Tuning a nanobody against a bacterial cupin

The starting design is a nanobody (VHH) modelled with its binding loops against strands and loops of a bacterial cupin type-2 domain-containing protein. All structures and binding effects here are computed estimates that experiments would have to confirm.

Target sequence: MIKHLGELRKDTIFGFRGGKGEMQMTHFLEVEKDEFNGKGRLFAKNVLKPGTSIGLHEHVGDSETYVILSGEGLVNDNGNQKLVKPGDVIITRNGEKHSIENTGTFDLEILALILFD

Starting nanobody: QVQLVESGGGLVQPGGSLRLSCAASGFKFSVFFMNWVRQPPGKGLEWVSGIKYRSKAATYADSVEGRFTIIRDNDKKMVYLQMTSLKTEDTAVYYCARYLYDDPSSGPDHEGQGTQVTVSS

Here is the predicted structure of the unmutated complex.
């Protein structure tokens, strides 16, 4: 199966995880169509405008990986504040918390993957 | 076809208990964030409780924490809400709801028809 870019499901989400502003999520796999084979629930590209954020949240029974595609951000990595840039990979495991904010002047683009334990 | 069917509502006195049930079908239940939301008379929907998929971790609105317990049975595709120490403020239509994101603020993509809970002397 091939999905063309124009066919991908897109959502605009405001205040995701209690964060600031709006984010566009483009889904590569859709959990409601059973496209993860029970192994995960998110594989998407998130686009955050300058000053927007995904709020601090905890992962329980799953993990989330961010891959930074473009832009710059500030990650709260389980209590540690760190700047991230394109190519960086952020891994949050069961029992850990994270957030990310676009502190730059360009769009922050992130691949996000949630897998079940 | 996604279906959510609630049951177990009724009339109960303050301080009483009820257990709500939700039967789910038509989707892979075990991978969705399942929730209870309620609509008090003349008010909008408010989130009550949610239970994460495989981990079964539960979260609660401040107004019900310590009194309500959400439970899921992935084999039977059931969600329950055990309510104790009921108050008149808990009077509402209760809906079983499926969420796409494990974020209570994201709202449901599917709801059942609801079950009425009335707490009155």
């Amino acid at each position: 199966m091939i999905k063309h870019l124009g066919e991908l499901r897109k959502d605009t989400i405001f205040g995701f995880r209690g964060g600031k502003g709006e984010m566009q999520m483009t889904h590569f796999l859709e959990v409601e169509k059973d496209e993860f084979n029970g192994k995960g629930r998110l594989f998407a590209k998130n686009v955050l405008k300058p000053g927007t954020s995904i709020g601090l949240h905890e992962h329980v029974g799953d993990s989330e990986t961010y891959v930074i595609l473009s832009g710059e951000g500030l990650v709260n990595d389980n209590g540690n504040q760190k700047l991230v840039k394109p190519g960086d990979v952020i891994i949050t495991r069961n029992g850990e918390k994270h957030s990310i904010e676009n502190t730059g002047t360009f769009d922050l683009e992130i691949l996000a993957l949630i897998l079940f334990d | 076809q996604v279906q959510l069917v609630e049951s177990g509502g009724g009339l109960v006195q303050p301080g009483g208990s009820l257990r709500l049930s939700c039967a789910a079908s038509g989707f892979k239940f075990s991978v969705f964030f399942m929730n209870w939301v309620r609509q008090p008379p003349g008010k909008g929907l408010e989130w009550v409780s949610g239970i994460k998929y495989r981990s079964k971790a539960a979260t609660y609105a401040d107004s019900v924490e310590g009194r309500f317990t959400i439970i899921r049975d992935n084999d039977k595709k059931m969600v329950y809400l055990q309510m104790t120490s009921l108050k008149t403020e808990d009077t509402a239509v209760y809906y079983c709801a499926r969420y796409l994101y494990d974020d209570p603020s994201s709202g449901p993509d599917h709801e059942g028809q609801g079950t009425q809970v009335t707490v009155s002397s």

Numbering runs sequentially along each chain, without an antibody scheme. Binder K28 forms a salt bridge with target D34, while binder V31, F32, Y53 and R54 cover a patch made of target V31, E32, R41 and F116. Binder Y101 nestles among target I13, F16, M25 and H27, and binder D102 and D103 hold target R17. Each variant is made from, and compared with, the current lead, which at first is this design.

Q: Would S55G strengthen how the binder grips the target?

A: No, it weakens the predicted grip. Binder S55 only grazes target V60 and G61, yet with glycine there the binder cannot be placed reliably. Such light contacts do not explain the loss.

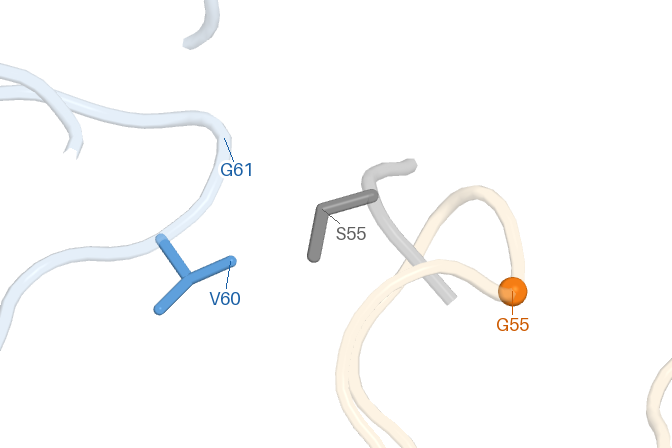
S55G overlaid on the starting pose near target V60 and G61, with the old side chain gray, the new residue orange and the target blue. The close-ups each come from a single predicted structure, whose polar contacts are dashed; the discussion ignores those that don't recur across predictions.

Q: Does the D103G variant lose affinity for the target?

A: Yes, predicted affinity is lost. Binder D103 rests against target R17 and hydrogen-bonds to its backbone. Glycine removes the side chain and may loosen the loop, which could explain why the variant's position is uncertain.

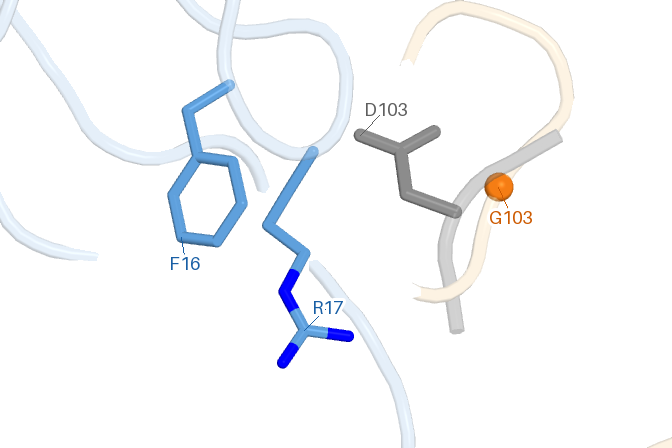
D103G beside target F16 and R17.

Q: Does K28F/S105T disrupt the binder's association with the target?

A: Yes, modelled association is severely disrupted, with no dependable arrangement. Phenylalanine cannot replace the salt bridge from binder K28 to target D34. That is a plausible cause, since binder S105 merely brushes target G15, but neither substitution is tested alone.

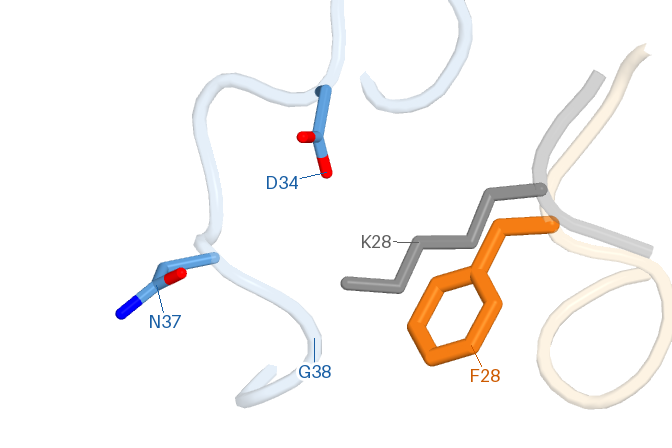
K28F near target D34, N37 and G38.

Q: Would S106T tighten the binder's grip?

A: Yes, it strengthens predicted binding. Binder S106 has no lasting contact, whereas threonine leans on target F16, and binder D103 now touches that ring too. The added methyl group probably offers the ring some nonpolar surface. This variant becomes the current lead.

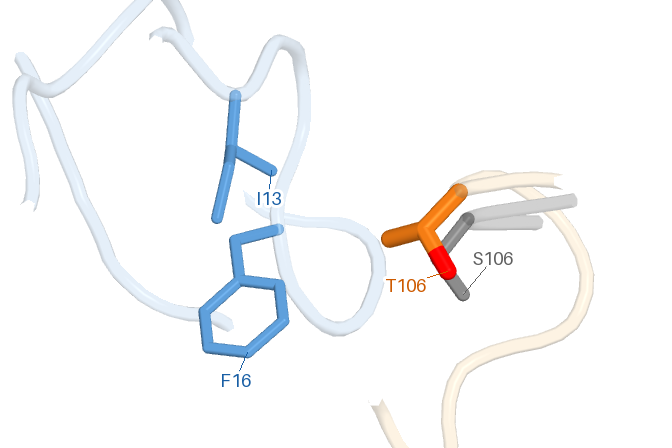
S106T beside target I13 and F16.

Q: Does the K28R/F29I variant lose affinity?

A: No, predicted affinity is roughly preserved. Binder R28 keeps the salt bridge to target D34 and, along with binder V31, reaches target G38, while binder L100 slips off target E32. Binder position 29 makes no steady contact either way. The current lead stays.

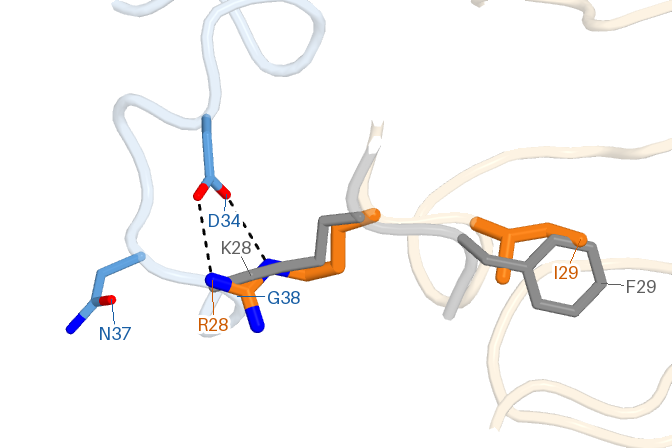
K28R/F29I with target D34, N37 and G38.

Q: Does K52S disrupt association with the target?

A: Yes, computed association suffers greatly. Binder K52 just skims target E58 and V60, and the serine variant finds no convincing placement. A positive charge near an acid is gone, but these faint contacts do not account for so large a drop.

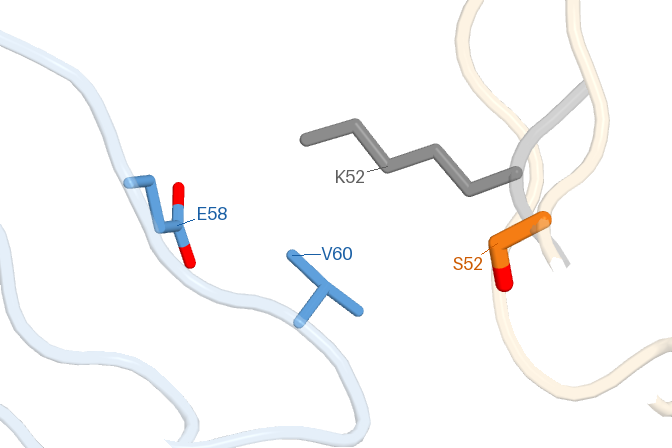
K52S near target E58 and V60.

Q: Would Y53G/S55G strengthen the grip?

A: No, the predicted grip is far weaker. In this lead, binder Y53 hydrogen-bonds to target R41 and lies against R41 and F116, while binder S55 touches target V60. With both side chains gone, the binding geometry is uncertain, suggesting that this particular lead relies on some of those contacts.

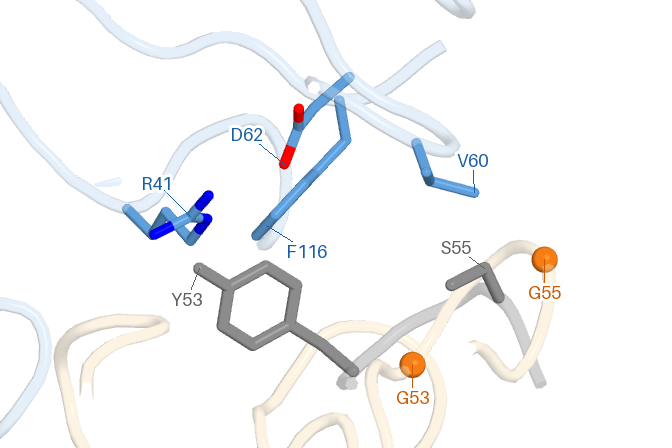
Y53G/S55G with target R41, V60, D62 and F116.

Q: Does the Y53Q/R98N variant lose affinity?

A: Yes, predicted affinity falls sharply, and no clear binding mode emerges. Glutamine removes the binder's ring from target R41 and F116, while asparagine removes a positive charge lying close to target E32. Either could contribute.

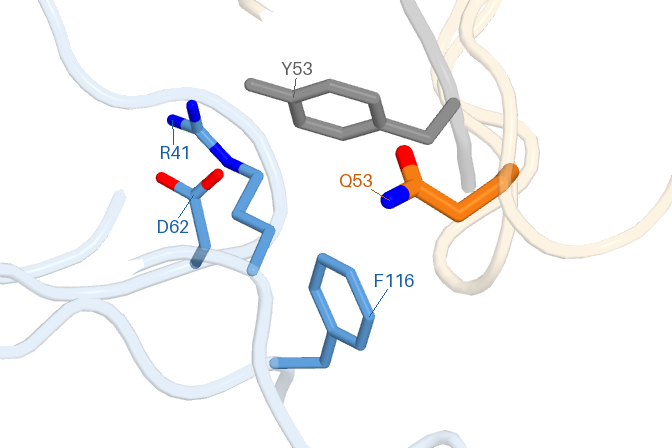
Y53Q near target R41, D62 and F116.

Q: Does S55M/D102W disrupt association?

A: Yes, modelled association is badly disrupted, leaving the binder's position in doubt. Binder D102, although near the like-charged target D62, makes a salt bridge and a backbone hydrogen bond with target R17. Tryptophan trades its charge for bulk, and methionine lengthens the side chain beside target V60. Crowding at either site is possible.

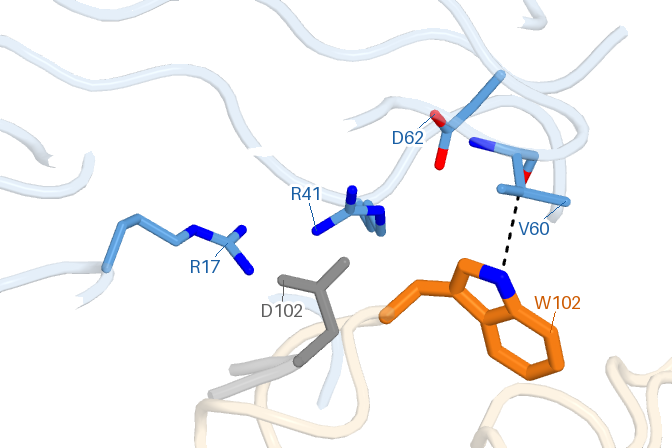
D102W among target R17, R41, V60 and D62.

Q: Would V31W/S55D improve the binder's hold?

A: No, the predicted hold is much weaker, without a trustworthy fit. Binder V31 sits against target V31 and F116, where tryptophan may be too large, and binder D55 brings a charge toward the nonpolar target V60. Their effects cannot be separated.

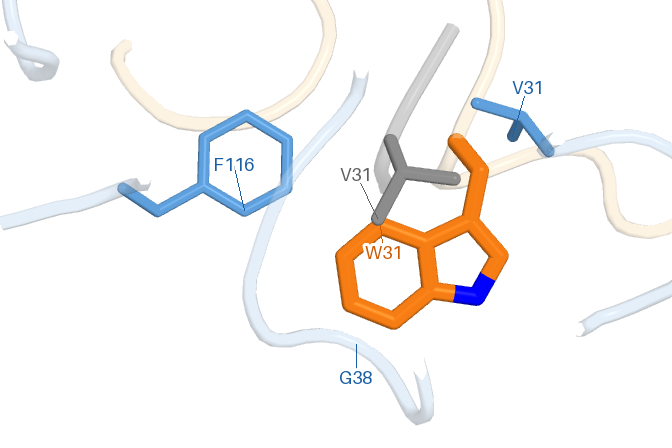
Binder V31W beside target V31, G38 and F116.

Q: Does the K28R/K56G variant lose affinity?

A: No, it gains predicted affinity and becomes the current lead. Binder R28 retains the salt bridge to target D34, hydrogen-bonds to N37 and lies along N37 and G38, as suits arginine's broad, donor-rich tip. Meanwhile binder V31 and L100 ease away from target V31 and E32, respectively. Binder position 56 has no steady contact before or after, but K28R brings no gain when paired with F29I, so arginine cannot take sole credit.

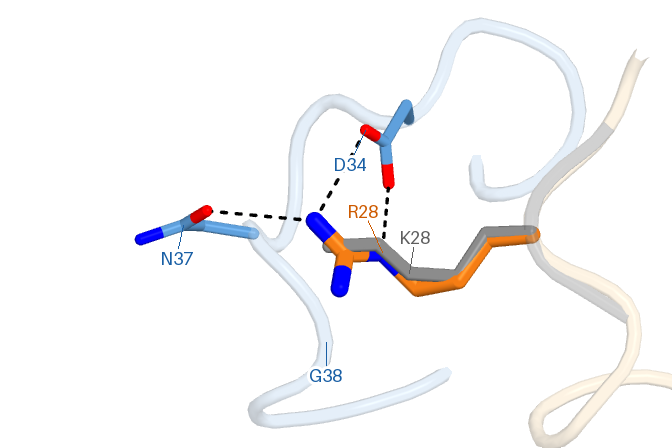
K28R beside target D34, N37 and G38.

Q: Does R98L/L100N disrupt association?

A: Yes, computed association is heavily disrupted, and the complex is poorly defined. Binder R98 has only glancing contact with target E32, as does binder L100 with target R9, V31 and E32. The contacts explain little, though these residues may support the loop carrying binder Y101.

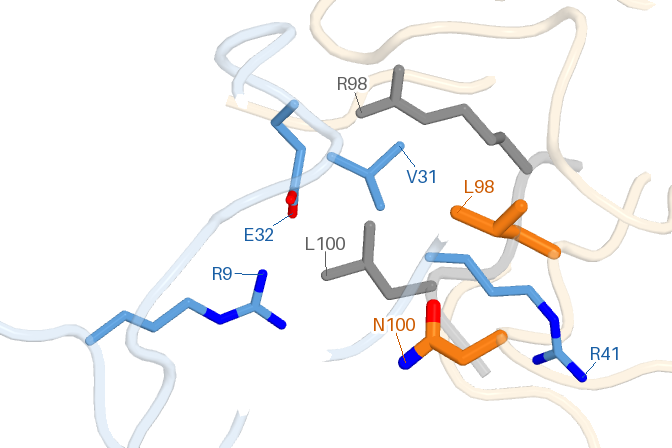
R98L/L100N with target R9, V31, E32 and R41.

Q: Would V31L in the binder strengthen its grip?

A: No, it greatly weakens the predicted grip. Leucine keeps the contact with target F116 and adds target V31, and binder Y53 gains a hydrogen bond to target D62. However, binder R28 loses its hydrogen bond to target N37 and its contact with G38. The extra bulk may displace this neighbor.

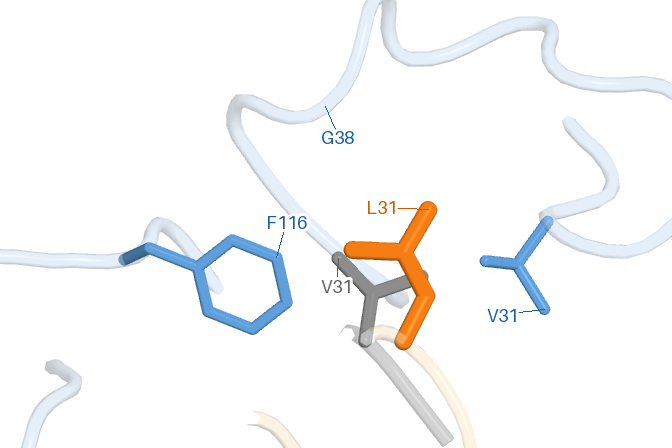
Binder V31L beside target V31, G38 and F116.

Q: Does the A58T variant lose affinity?

A: No, expected affinity is about the same. Neither residue at binder position 58 steadily engages the target. Hydrogen bonds appear from binder Y53 to target D62 and from the binder's L100 backbone to target R41, but the lead is unchanged.

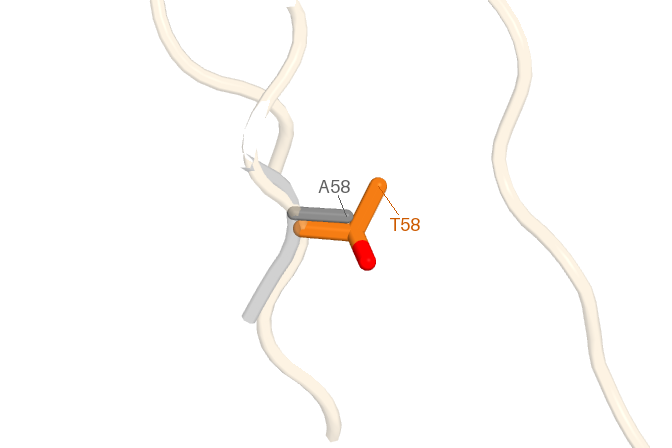
A58T, with no target residue close enough to draw.

Q: Does S55G, made on the present lead, disrupt association?

A: No, modelled association is essentially unaffected, and the lead stays. Here neither serine nor glycine keeps contact with the target. The same substitution hurts the starting design, so its cost seems to depend on the surrounding sequence.

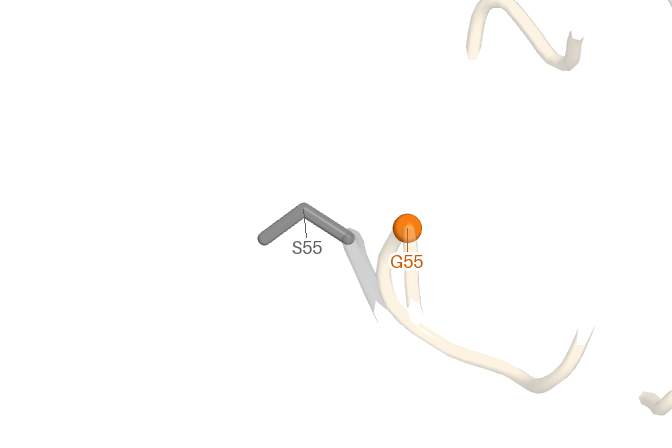
S55G, with no target residue within drawing range.

Q: Would K52S strengthen the grip of this lead?

A: No, predicted binding stays roughly where it was, and the substitution is set aside. Serine gives up a faint touch on target E58, while binder Y53 gains a hydrogen bond to target D62. The earlier penalty is absent with K28R/K56G present, for reasons the contacts leave unclear.

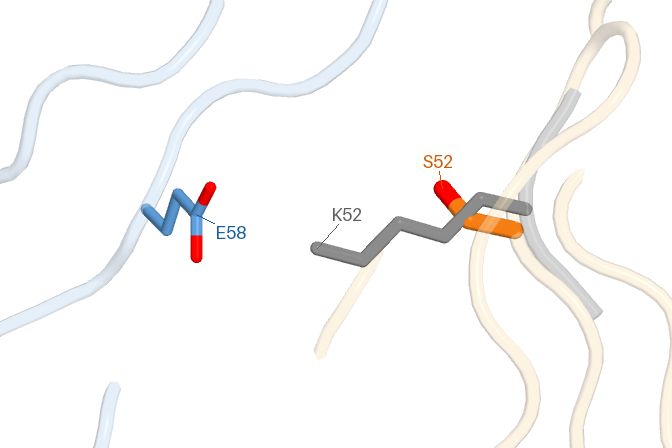
K52S near target E58.

Q: Does the F33D/D103K variant lose affinity?

A: Yes, much predicted affinity is lost, along with any reliable placement. Binder F33 rests on target R41, and binder D103 touches target F16 and hydrogen-bonds to the R17 backbone. Losing the ring could hurt, as could placing lysine beside the positive target R17.

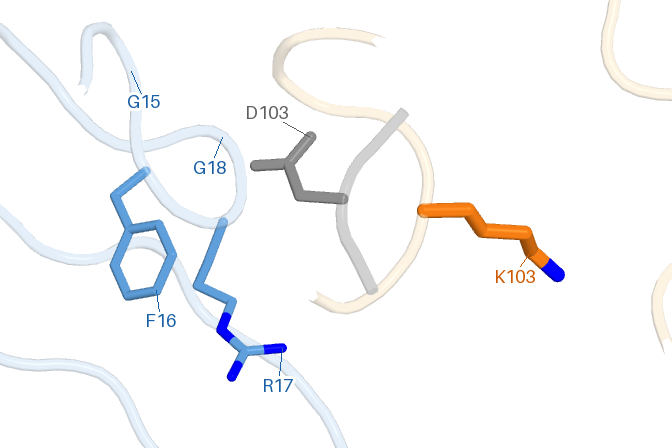
D103K with target G15, F16, R17 and G18.

Q: Does S55G/S105G disrupt association?

A: No, computed association hardly changes, and the lead is kept. Binder position 55 remains off the target, and binder position 105 loses only a light brush with target F14 and G15. Neither serine appears important here.

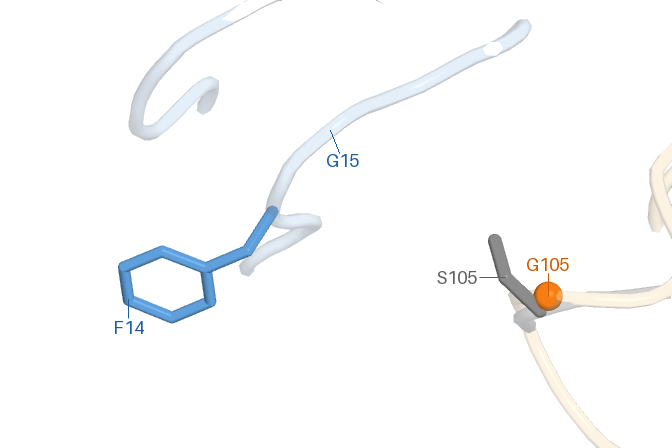
S105G near target F14 and G15.

Q: Would Y53G/S55G strengthen the grip of the current lead?

A: Yes, it strengthens predicted binding and is carried forward. In this lead, binder Y53 has left target R41 to hydrogen-bond with the backbone of G61 and D62 and rest on G61 and F116. Glycine gives up those contacts, but binder R54 now meets target G61, and binder G55 grazes target V60 and G61. Binder D102 loses its salt bridge to target R17 and settles against R41, near the like-charged D62.

Since S55G alone is neutral on this lead, the gain seems to need Y53G, perhaps because a more flexible loop can reseat itself. The same pair is very costly without K28R/K56G.

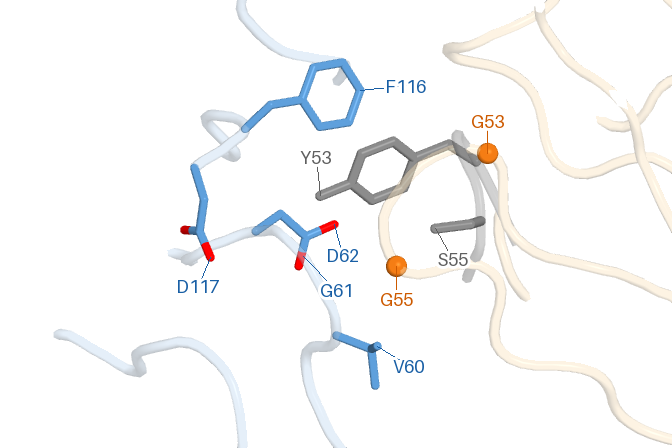
Y53G/S55G with target V60, G61, D62, F116 and D117.

This last variant is the best overall. It carries K28R/Y53G/S55G/K56G/S106T and is predicted to bind far better than the start, with moderate confidence in its modelled interface.

Final nanobody: QVQLVESGGGLVQPGGSLRLSCAASGFRFSVFFMNWVRQPPGKGLEWVSGIKGRGGAATYADSVEGRFTIIRDNDKKMVYLQMTSLKTEDTAVYYCARYLYDDPSTGPDHEGQGTQVTVSS

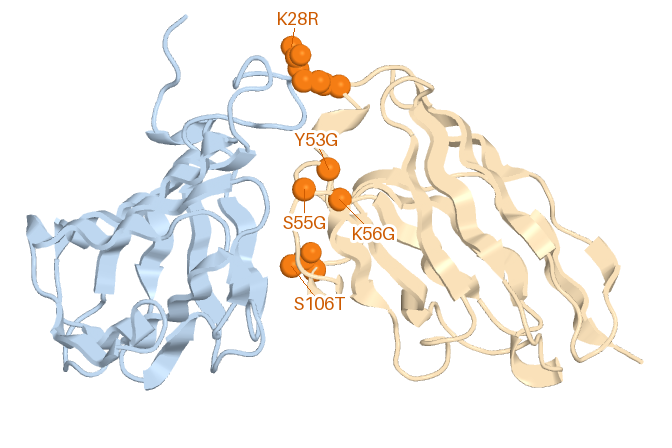
The final complex, with the target pale blue, the binder pale orange and side chains that differ from the start as orange spheres.

For this target, the predictions favor a positive side chain at binder position 28, where arginine pairs with target D34 and reaches N37 and G38. Nearby, they favor a compact valine at binder position 31 against target F116. Binder F32 covers target V31 and E32, and binder K52, R54 and A57 meet target E58, V60, G61 and F116.

In the binder's long third loop, Y101 fits among target I13, F16, M25 and H27 and hydrogen-bonds to D11 and H27, although no variant tests it. The favored design keeps aspartates at binder positions 102 and 103, both hydrogen-bonded to target R17, with the first now salt-bridged to target R41. Threonine at binder position 106 adds contact with target F16.

The predictions argue against extra bulk at binder position 31 and against removing binder D103. Less certainly, since these changes come in pairs, they disfavor losing the charge at binder position 28 or 102, or replacing binder R98. Glycines at binder positions 53 and 55 are favored only with K28R/K56G in place, so a substitution that fails on one lead can be worth revisiting on another.